User: The target is a pectinesterase inhibitor domain-containing protein from Medicago truncatula.

Target sequence: MMFISHAISPTPSPSPSPSPSPSPSPSPKLYQNVCKEPGQKDFEQRCLKLIESYPQITLIEDYLTFCRSFLKIVAIDKAIKSQQVVREITEKYPSSDPIRECFDDYSTVVVEVKGALAEDPELIGLAVKYAGDAVDMCERSLANEKIVNISSIATLNHEMELYTDIVVIAGVRMGSLFDGIVVEGYCGNGSFEEYKLVS

Starting minibinder: MEEDEPPFVIRVRFGDFVFELEIPDDDPAVRNPKVRRKAVKDFVEAIAKPLEESGFPPEEIEKQLRHLEAVLLRLLRQFIKEAAKR

In silico complex, binder last:
């Protein structure tokens, strides 16, 4: 149904220059740019609120230092504490396969976020993406749980998703693609979005 | 006449090459991150050969492919989540 072969780049779209602004806002800080990632409802507000509670992180202007500091100060601690909560829930419901799978998934989250701290810069984003996938696997497994109230795990997953998304966004921006590699995406009603990281 | 949900499509351009990954909305990769990860890895591996034949250094290609994997996985998850809102 979908056809492939759009070998031709879209025409540059060009609304040219806006009118001048007489009093520009200060340039956004690095974390503010991370939090402006489009596509997630309420992500910006949640991201800003979280990071601004760590003033030392709000001052970081380098993506590598940002990723490593956020992992070290925030994400690893959250992953460990979340895994502990899930473990306690598995002890209350030892016959639930979905809950036991979530504990295994959170063990993966902990391993991946800890490992990401030591990774080469270009691999930090991928490692944390794998941690986020483990959170998503837990969410998928919980859809099969019918008897046990799982709202506390769903809350942990929602929170952990925010933390992993922050590091993935920053980590992806840290890398660059070869000049001339263009990534485009399409979902739903035929919209294309051009995605170019850096040249 | 009636239309099912359209697939998720990621397109990577490099010079005259165009590579497409198409994931139908009923594909296991839509809901299963491990299946999705495999699909993206296979797609990225297919891009490797044309890049090698274009003369890029092998160590730079390897870094590019791992970085591209992270980019594509992030984009695909965002597309899937956005579609689920509808």
């Amino acid at each position: 149904m979908m056809f492939i072969s759009h070998a031709i780049s879209p025409t540059p779209s060009p609304s040219p220059s806006p009118s001048p602004s007489p009093s520009p806002s200060p340039s956004p800080k690095l974390y503010q740019n991370v939090c402006k990632e489009p596509g997630q409802k309420d992500f910006e507000q949640r991201c800003l609120k979280l990071i601004e509670s760590y003033p030392q992180i709000t001052l970081i202007e380098d993506y590598l230092t940002f990723c490593r500091s956020f992992l070290k100060i925030v994400a690893i601690d959250k992953a460990i504490k979340s895994q502990q909560v899930v473990r306690e829930i598995t002890e209350k419901y030892p016959s639930s396969d979905p809950i036991r799978e979530c504990f295994d998934d959170y063990s993966t989250v902990v391993v991946e976020v800890k490992g990401a701290l030591a990774e080469d810069p270009e691999l930090i984003g991928l490692a944390v993406k794998y941690a986020g996938d483990a959170v998503d696997m837990c969410e998928r497994s919980l859809a099969n749980e019918k008897i046990v109230n799982i709202s506390s795990i769903a809350t942990l997953n929602h929170e952990m998703e925010l933390y992993t998304d922050i590091v993935v966004i920053a980590g992806v921006r840290m890398g660059s693609l070869f000049d001339g590699i263009v990534v485009e995406g399409y979902c739903g009603n035929g919209s294309f979005e051009e995605y170019k990281l850096v040249s | 006449m009636e239309e099912d949900e359209p697939p998720f499509v990621i397109r990577v351009r490099f010079g005259d090459f165009v590579f497409e990954l198409e994931i139908p909305d009923d594909d296991p990769a839509v809901r299963n991150p491990k299946v999705r990860r495999k699909a993206v890895k296979d797609f990225v591996e297919a891009i490797a050969k044309p890049l090698e034949e274009s003369g890029f250094p092998p160590e730079e290609i390897e870094k590019q492919l791992r970085h591209l994997e992270a980019v594509l996985l992030r984009l695909l998850r965002q597309f899937i989540k956005e579609a689920a809102k509808r």

Model: All structures and binding effects discussed here come from predictions, not measurements.

User: Does the binder mutation p.Ala70Phe improve binding to the target?

Model: Yes, it is a predicted improvement. Ala70, in the binder's second helix, contacts only target Leu126. Phenylalanine keeps that contact and reaches target Gly125, Lys129, Val168, Gly171 and Val172. The ring probably fills a largely nonpolar hollow, where the glycines leave room for bulk. This mutant becomes the current lead.

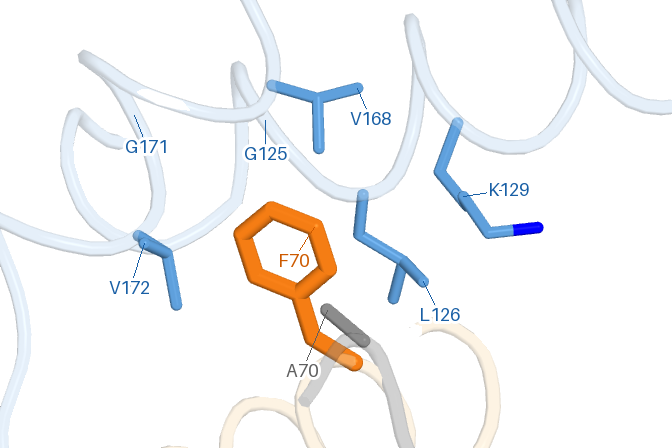
The p.Ala70Phe site with target Gly125, Leu126, Lys129, Val168, Gly171 and Val172, showing the old side chain in gray, the new in orange and target residues in blue. Here and below, any dashes link polar atoms that lie close in one sampled model; the text counts only contacts that most of the models share.

User: With p.Leu75Gln, is binding tightened or loosened?

Model: Loosened, by the look of the prediction. Leu75, in the second helix, rests against target Tyr195, and so does the more polar glutamine. Elsewhere, binder Gln64 loses target Ile181 while other contacts form, so the contacts offer no clear explanation. Leucine stays.

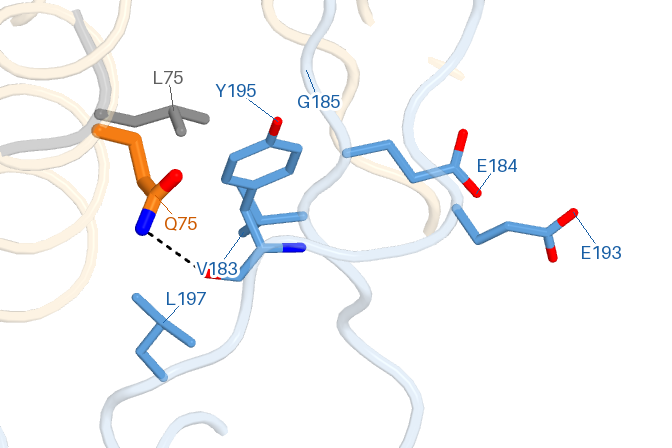
The p.Leu75Gln site with target Val183, Gly185 and Tyr195.

User: Would p.Phe79Ile be preferred over the current lead?

Model: No, neither is predicted to bind better. Phe79, late in the second helix, lies against target Gly185. Isoleucine keeps that contact and adds target Tyr186, suggesting that either hydrophobic side chain can cover this strand. Phenylalanine is retained.

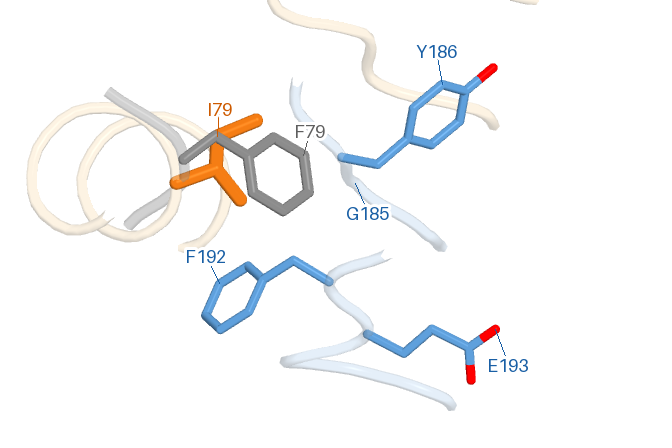
The p.Phe79Ile site with target Gly185 and Tyr186.

User: Give a verdict on p.Val9Lys with p.Val12Met: tighter, looser or the same?

Model: Looser, as modelled. Both sit in the binder's first strand. Lys9 keeps valine's backbone hydrogen bond to target Tyr186 and also leans on that residue. Val12 grazes target Ile181, Val182 and Val183, whereas methionine settles against Ile181. Losing two strand-favoring valines might cost stability, but the contacts do not explain the decline, and neither mutation is kept.

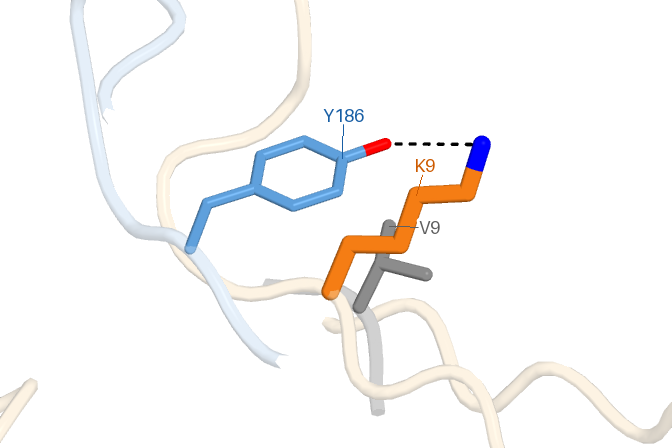
The p.Val9Lys site with target Tyr186.

User: Is p.Val9Thr with p.Arg13Thr an upgrade or a downgrade for binding?

Model: A predicted upgrade. Both first-strand positions keep their backbone hydrogen bonds, Thr9 to target Tyr186 and Thr13 to target Val182. Thr9 also nestles against Tyr186, while the salt bridge from Arg13 to target Glu184 disappears. Threonine suits exposed strands and may steady this pairing, though neither mutation can be credited alone. Both join the current lead.

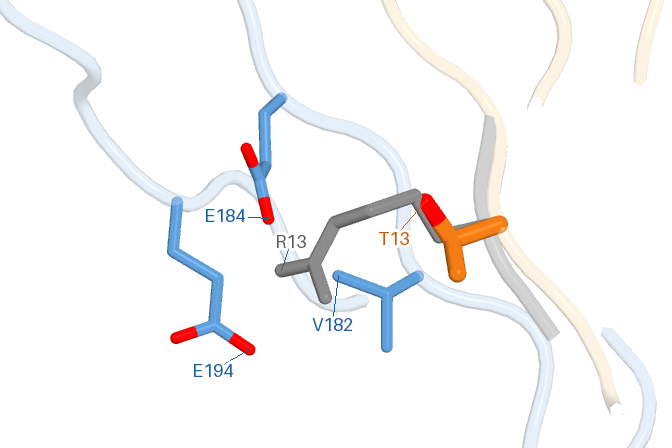
The p.Arg13Thr site with target Val182 and Glu184.

User: Are p.Leu72Arg, p.Leu75Ile and p.Arg77Gln together harmful or helpful to the complex?

Model: Very harmful, according to the prediction, which cannot place the binder reliably. In the current lead's second helix, Leu72 brushes target Val183, Leu75 meets target Tyr195, and Arg77 forms salt bridges with target Asp136, Glu161 and Asp165. A charge at the nonpolar position 72 could be disruptive, but there are no dependable new contacts to judge from. All three are discarded.

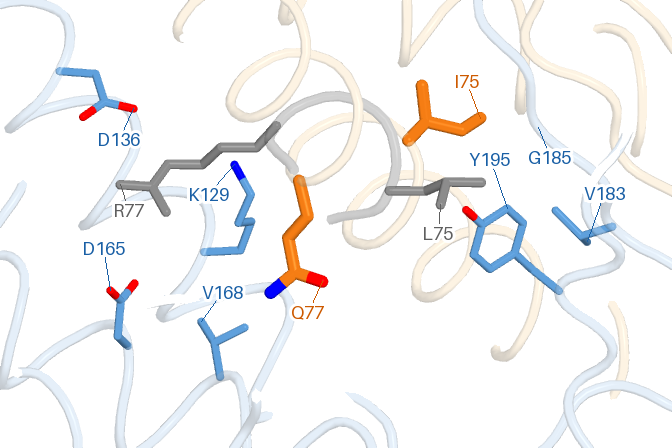
The p.Arg77Gln and p.Leu75Ile sites, overlaid on the current lead's pose, with target Lys129, Asp136, Asp165 and Tyr195.

User: Does p.Ile10Arg with p.Arg66Trp represent an improvement?

Model: No, a large predicted regression, and the binder shifts position. First-strand Ile10 only skims target Val183 to Gly185, while arginine contacts Val183 and Gly185 and hydrogen-bonds to the target's Tyr186 backbone. In the second helix, Arg66 forms a salt bridge with target Glu119 and lies along Leu123 and Leu126. Tryptophan instead meets target Gly125, Leu126, Lys129 and Val172, the patch that binder Phe70 occupies in the current lead.

Binder Pro6 and Phe8 also lose target Cys187. The new contacts seem to come at the cost of the original fit, and the pair is dropped.

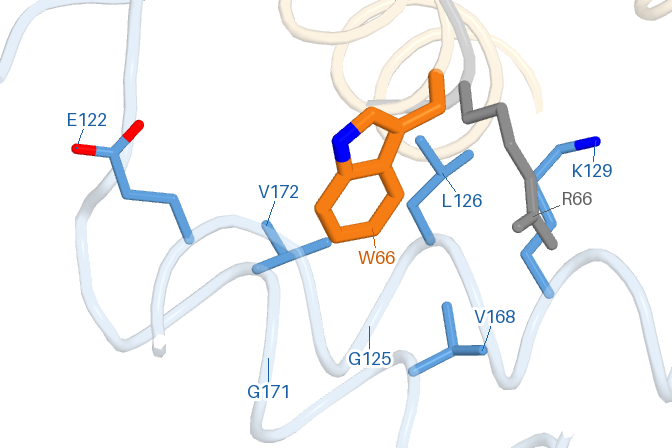
The p.Arg66Trp site, with the old binder overlaid on the new pose, and target Gly125, Leu126, Lys129 and Val172.

User: Do p.Lys41Pro and p.Gln64His together tighten or loosen binding?

Model: They appear to loosen it greatly, with no trustworthy predicted arrangement. Lys41, in the first helix, hydrogen-bonds to target Tyr130. Gln64, in the second, hydrogen-bonds to the backbone of target Ser176 and Phe178 and lies against that loop. Proline tends to break helices, and histidine may not reproduce glutamine's bonds, so either could be responsible. Neither is kept.

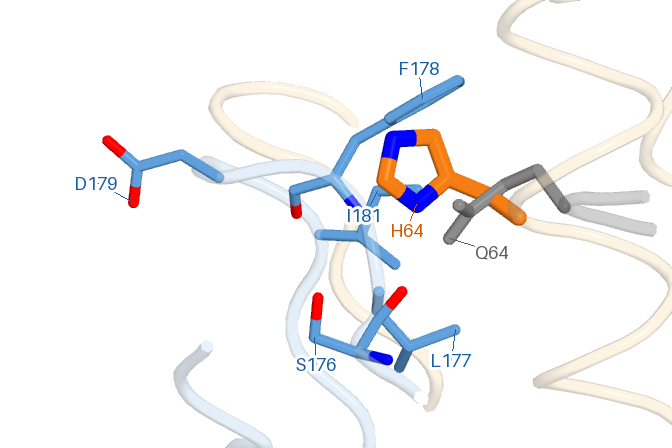
The p.Gln64His site, overlaid on the current lead's pose, with target Ser176, Leu177, Phe178 and Ile181.

User: Would p.Pro6Gln be preferred over the current lead for engaging the target?

Model: No, their predicted binding is about equal. Pro6, in the loop before the first strand, touches target Cys187 and Gly188. Glutamine keeps only Gly188, so the Cys187 contact seems to matter little. Proline stays.

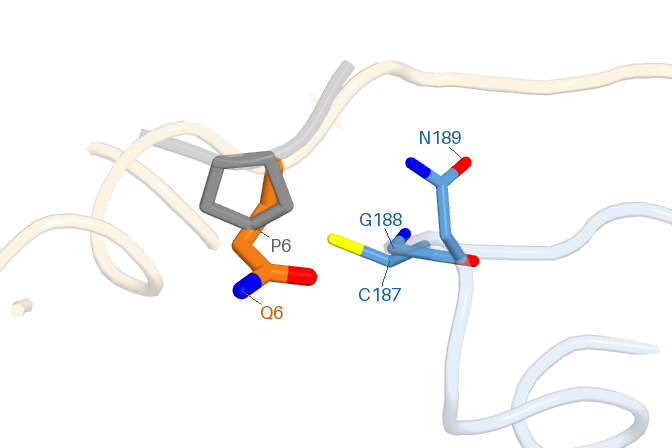
The p.Pro6Gln site with target Cys187 and Gly188.

User: What is the verdict on p.Arg31Lys with p.Glu82Lys: tighter, looser or the same?

Model: The same, as computed. At loop position 31, both side chains only graze target Arg140. Near the end of the second helix, Glu82 hardly reaches target Gly39, whereas lysine forms a salt bridge with target Glu193. An exposed charge pair competes with water, which may explain the lack of gain. The current lead stands.

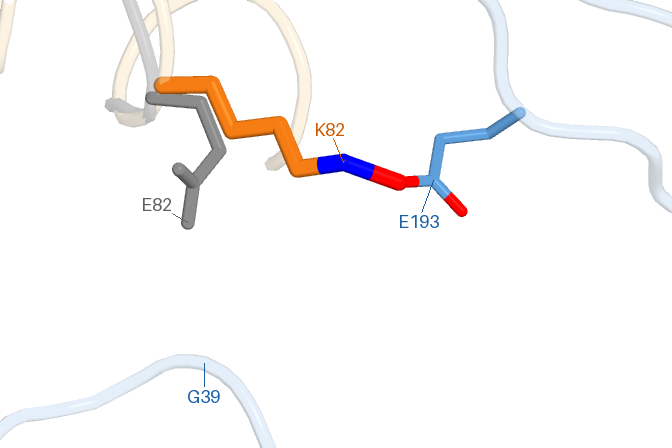
The p.Glu82Lys site with target Gly39 and Glu193.

User: Is the combination of p.Arg31Thr, p.His67Leu and p.Arg77Asp an upgrade or a downgrade?

Model: An upgrade in predicted binding. Thr31, like arginine, makes only slight contact with target Arg140, but removes a positive charge near it. In the second helix, Leu67 gives up histidine's hydrogen bond to the target's Ser176 backbone, yet still covers Gly175, Ser176 and Leu177, a stretch that plausibly suits a nonpolar side chain.

Arg77 bridges to target Asp136, Glu161 and Asp165 but sits close to the positive Lys129. Aspartate trades those bridges for one with Lys129, although it lies near the negative target Asp133. Relief of repulsion may help, but the individual effects cannot be separated. All three enter the current lead.

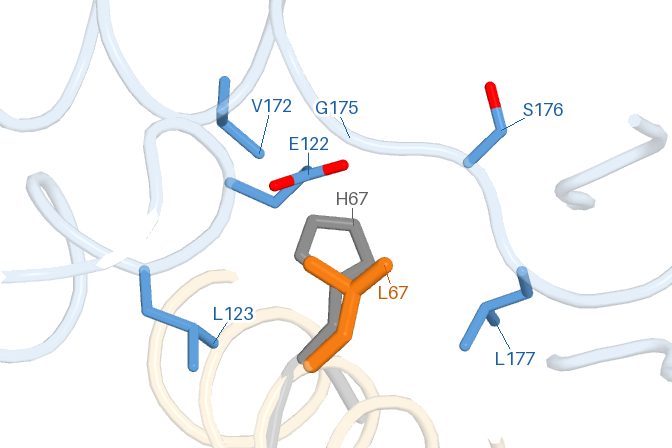
The p.His67Leu site with target Gly175, Ser176 and Leu177.

User: Is combining p.Lys63Arg, p.Leu68Ala and p.Asp77Val harmful or helpful?

Model: It is predicted to be very harmful. All three lie in the second helix. Lys63 pairs with target Asp120 and Glu122 and touches Leu123, while arginine retains only Glu122. Ala68 scarcely reaches target Leu177, which leucine covers, and Val77 cannot form the salt bridge to target Lys129. Binder Lys41 also loses its hydrogen bond to target Tyr130. These losses probably add up, and the mutant is set aside.

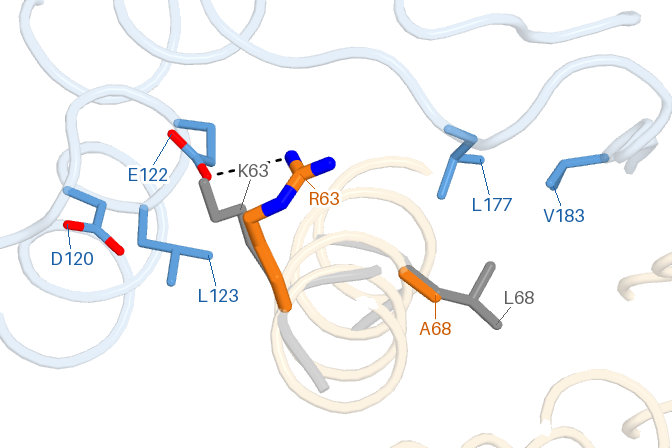
The p.Lys63Arg and p.Leu68Ala sites with target Asp120, Glu122, Leu123 and Leu177.

User: Does p.Leu51Met improve binding?

Model: No, predicted binding is neither better nor worse. Leu51, in the first helix, contacts target Ile181, and methionine contacts target Phe178 instead. That looks like an even exchange of hydrophobic partners. Leucine remains.

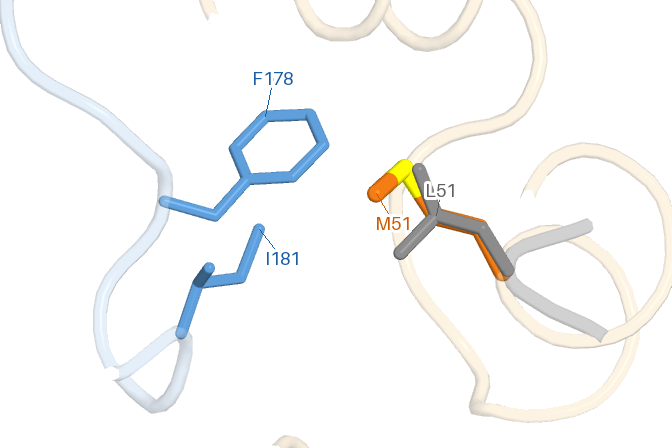
The p.Leu51Met site with target Phe178 and Ile181.

User: With p.Leu51Met, p.Arg66Lys and p.Glu82Arg together, is binding tightened or loosened?

Model: Seemingly neither, in the prediction. Met51 again swaps target Ile181 for Phe178. Lys66 keeps target Leu123 but loses Leu126 and the Glu119 salt bridge. Position 82 trades contact with target Phe192 for a salt bridge to Glu193. These changes may be small or may cancel, and none is carried forward.

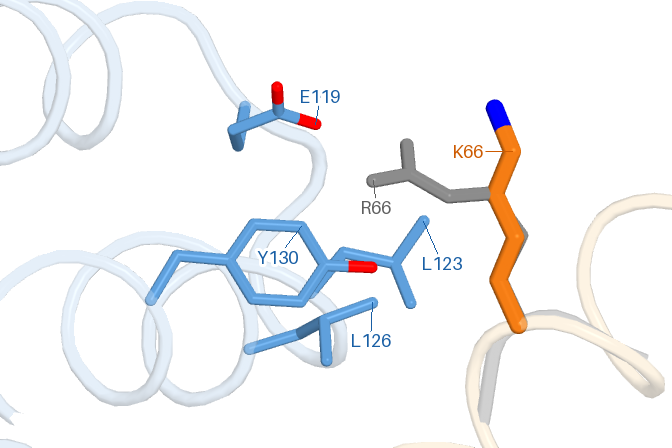
The p.Arg66Lys site with target Glu119, Leu123 and Leu126.

User: Would p.Arg74Leu be preferred over the current lead?

Model: No, neither has a predicted edge. Arg74, in the second helix, rests on target Val168, and leucine adds target Lys129 and Val172. Meanwhile, binder Leu67 moves from target Ser176 and Leu177 toward Glu122 and Leu123, so the packing may be redistributed more than improved. Arginine stays.

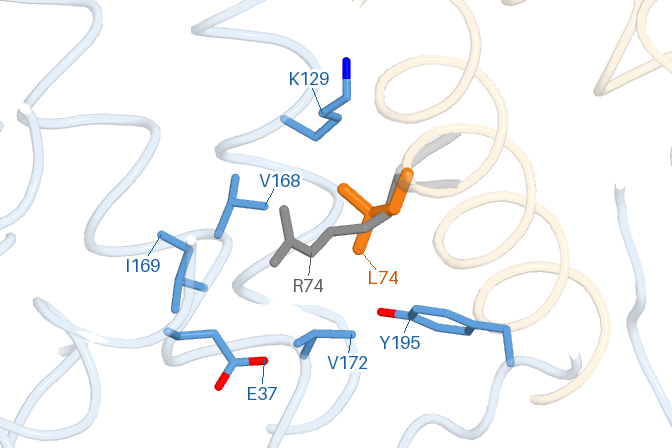
The p.Arg74Leu site with target Lys129, Val168 and Val172.

User: Give a verdict on p.Leu75Gln in the current lead: tighter, looser or the same?

Model: The same, by prediction. Glutamine loses most of leucine's contact with target Tyr195 at no evident cost. This mutation fares worse in the earlier lead, so its effect seems to depend on the surrounding sequence, in a way the contacts do not explain. Leucine is kept.

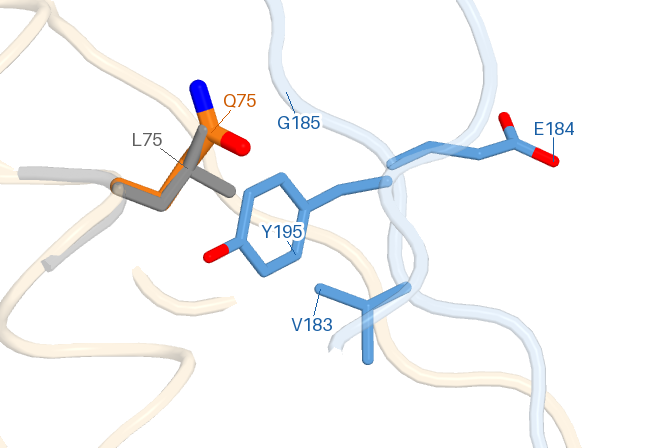
The p.Leu75Gln site with target Val183, Gly185 and Tyr195.

User: Is p.Pro7Val with p.Arg37Gln an upgrade or a downgrade?

Model: Neither; it is a predicted sideways move. Loop position 7 keeps its backbone hydrogen bond to target Gly188, which needs no particular side chain. In the first helix, Gln37 stays against target Tyr130 and replaces arginine's salt bridge to target Asp133 with a hydrogen bond, apparently an adequate substitute. The current lead is unchanged.

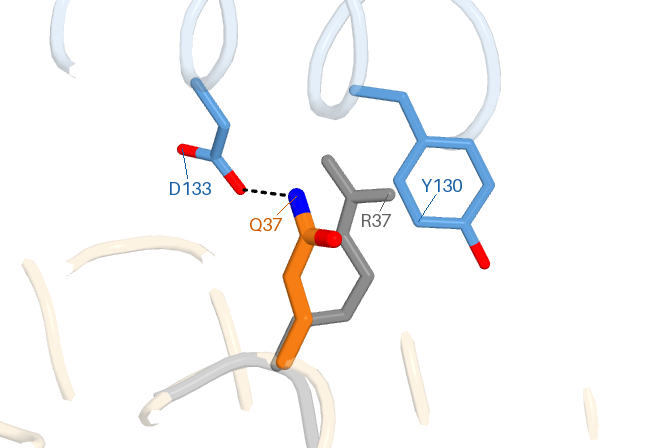
The p.Arg37Gln site with target Tyr130 and Asp133.

User: Are p.Arg37Gln, p.Arg66Lys and p.Leu75Gln together harmful or helpful?

Model: Roughly neutral, as modelled. Gln37 again hydrogen-bonds to target Asp133, Lys66 keeps only target Leu123, and Gln75 lies against target Tyr195 as leucine does. This suggests that the arginines' salt bridges to Asp133 and Glu119 are dispensable. None of the three is adopted.

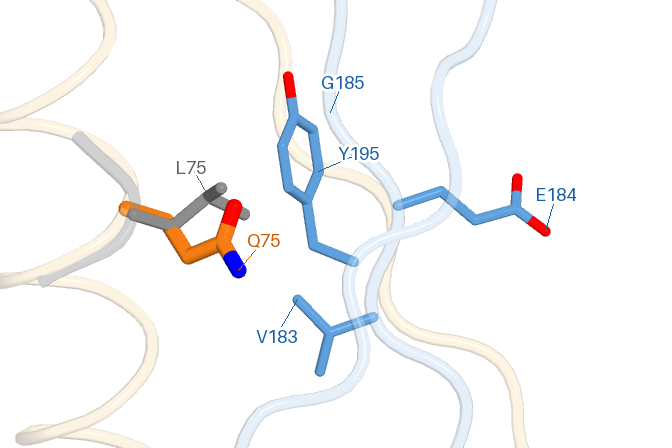
The p.Leu75Gln site with target Glu184, Gly185 and Tyr195.

User: Which design is best overall?

Model: The current lead, carrying p.Val9Thr, p.Arg13Thr, p.Arg31Thr, p.His67Leu, p.Ala70Phe and p.Arg77Asp. It is predicted to bind far better than the starting design, with a confidently modelled interface.

Final sequence: MEEDEPPFTIRVTFGDFVFELEIPDDDPAVTNPKVRRKAVKDFVEAIAKPLEESGFPPEEIEKQLRLLEFVLLRLLDQFIKEAAKR

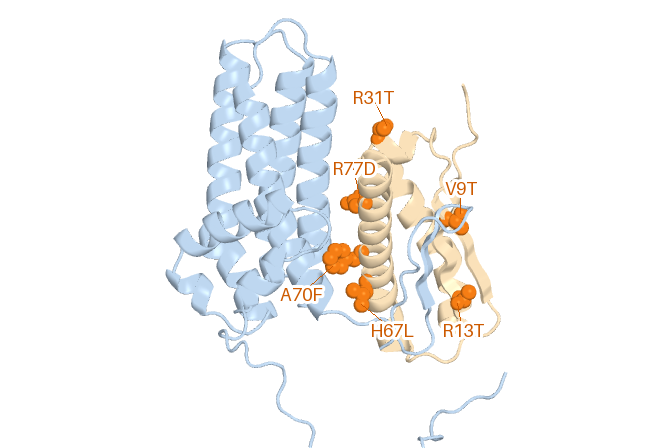
The whole final complex, with the target in pale blue, the binder in pale orange and side chains that differ from the start as orange spheres.

User: What does this target want from a binder?

Model: The predictions favor a large hydrophobic side chain at binder position 70, against target Gly125, Leu126, Val168 and Val172. Phenylalanine there is the only gain traceable to a single mutation. They also favor a binder strand whose backbone pairs with target Val182, Glu184 and Tyr186, with threonines at 9 and 13 helping as a pair.

On evidence from combined mutations, they favor leucines at binder 67 and 68 beside target Leu177, Gln64 bonding to that loop's backbone, and complementary charges: Lys63 facing target Asp120 and Glu122, and Asp77 facing target Lys129. Binder positions 6, 7, 37, 51, 74, 79 and 82 tolerate the replacements tried, while tolerance at 75 depends on context.

The predictions argue against combinations that put arginine at nonpolar binder positions 10 or 72, tryptophan at 66 or proline in the first helix, or that shrink Leu68, although none of these is tested alone. Extra contacts or salt bridges do not by themselves bring better predicted binding, so the priority is to fill the hydrophobic hollow while preserving the strand pairing and the hold on the target's loop.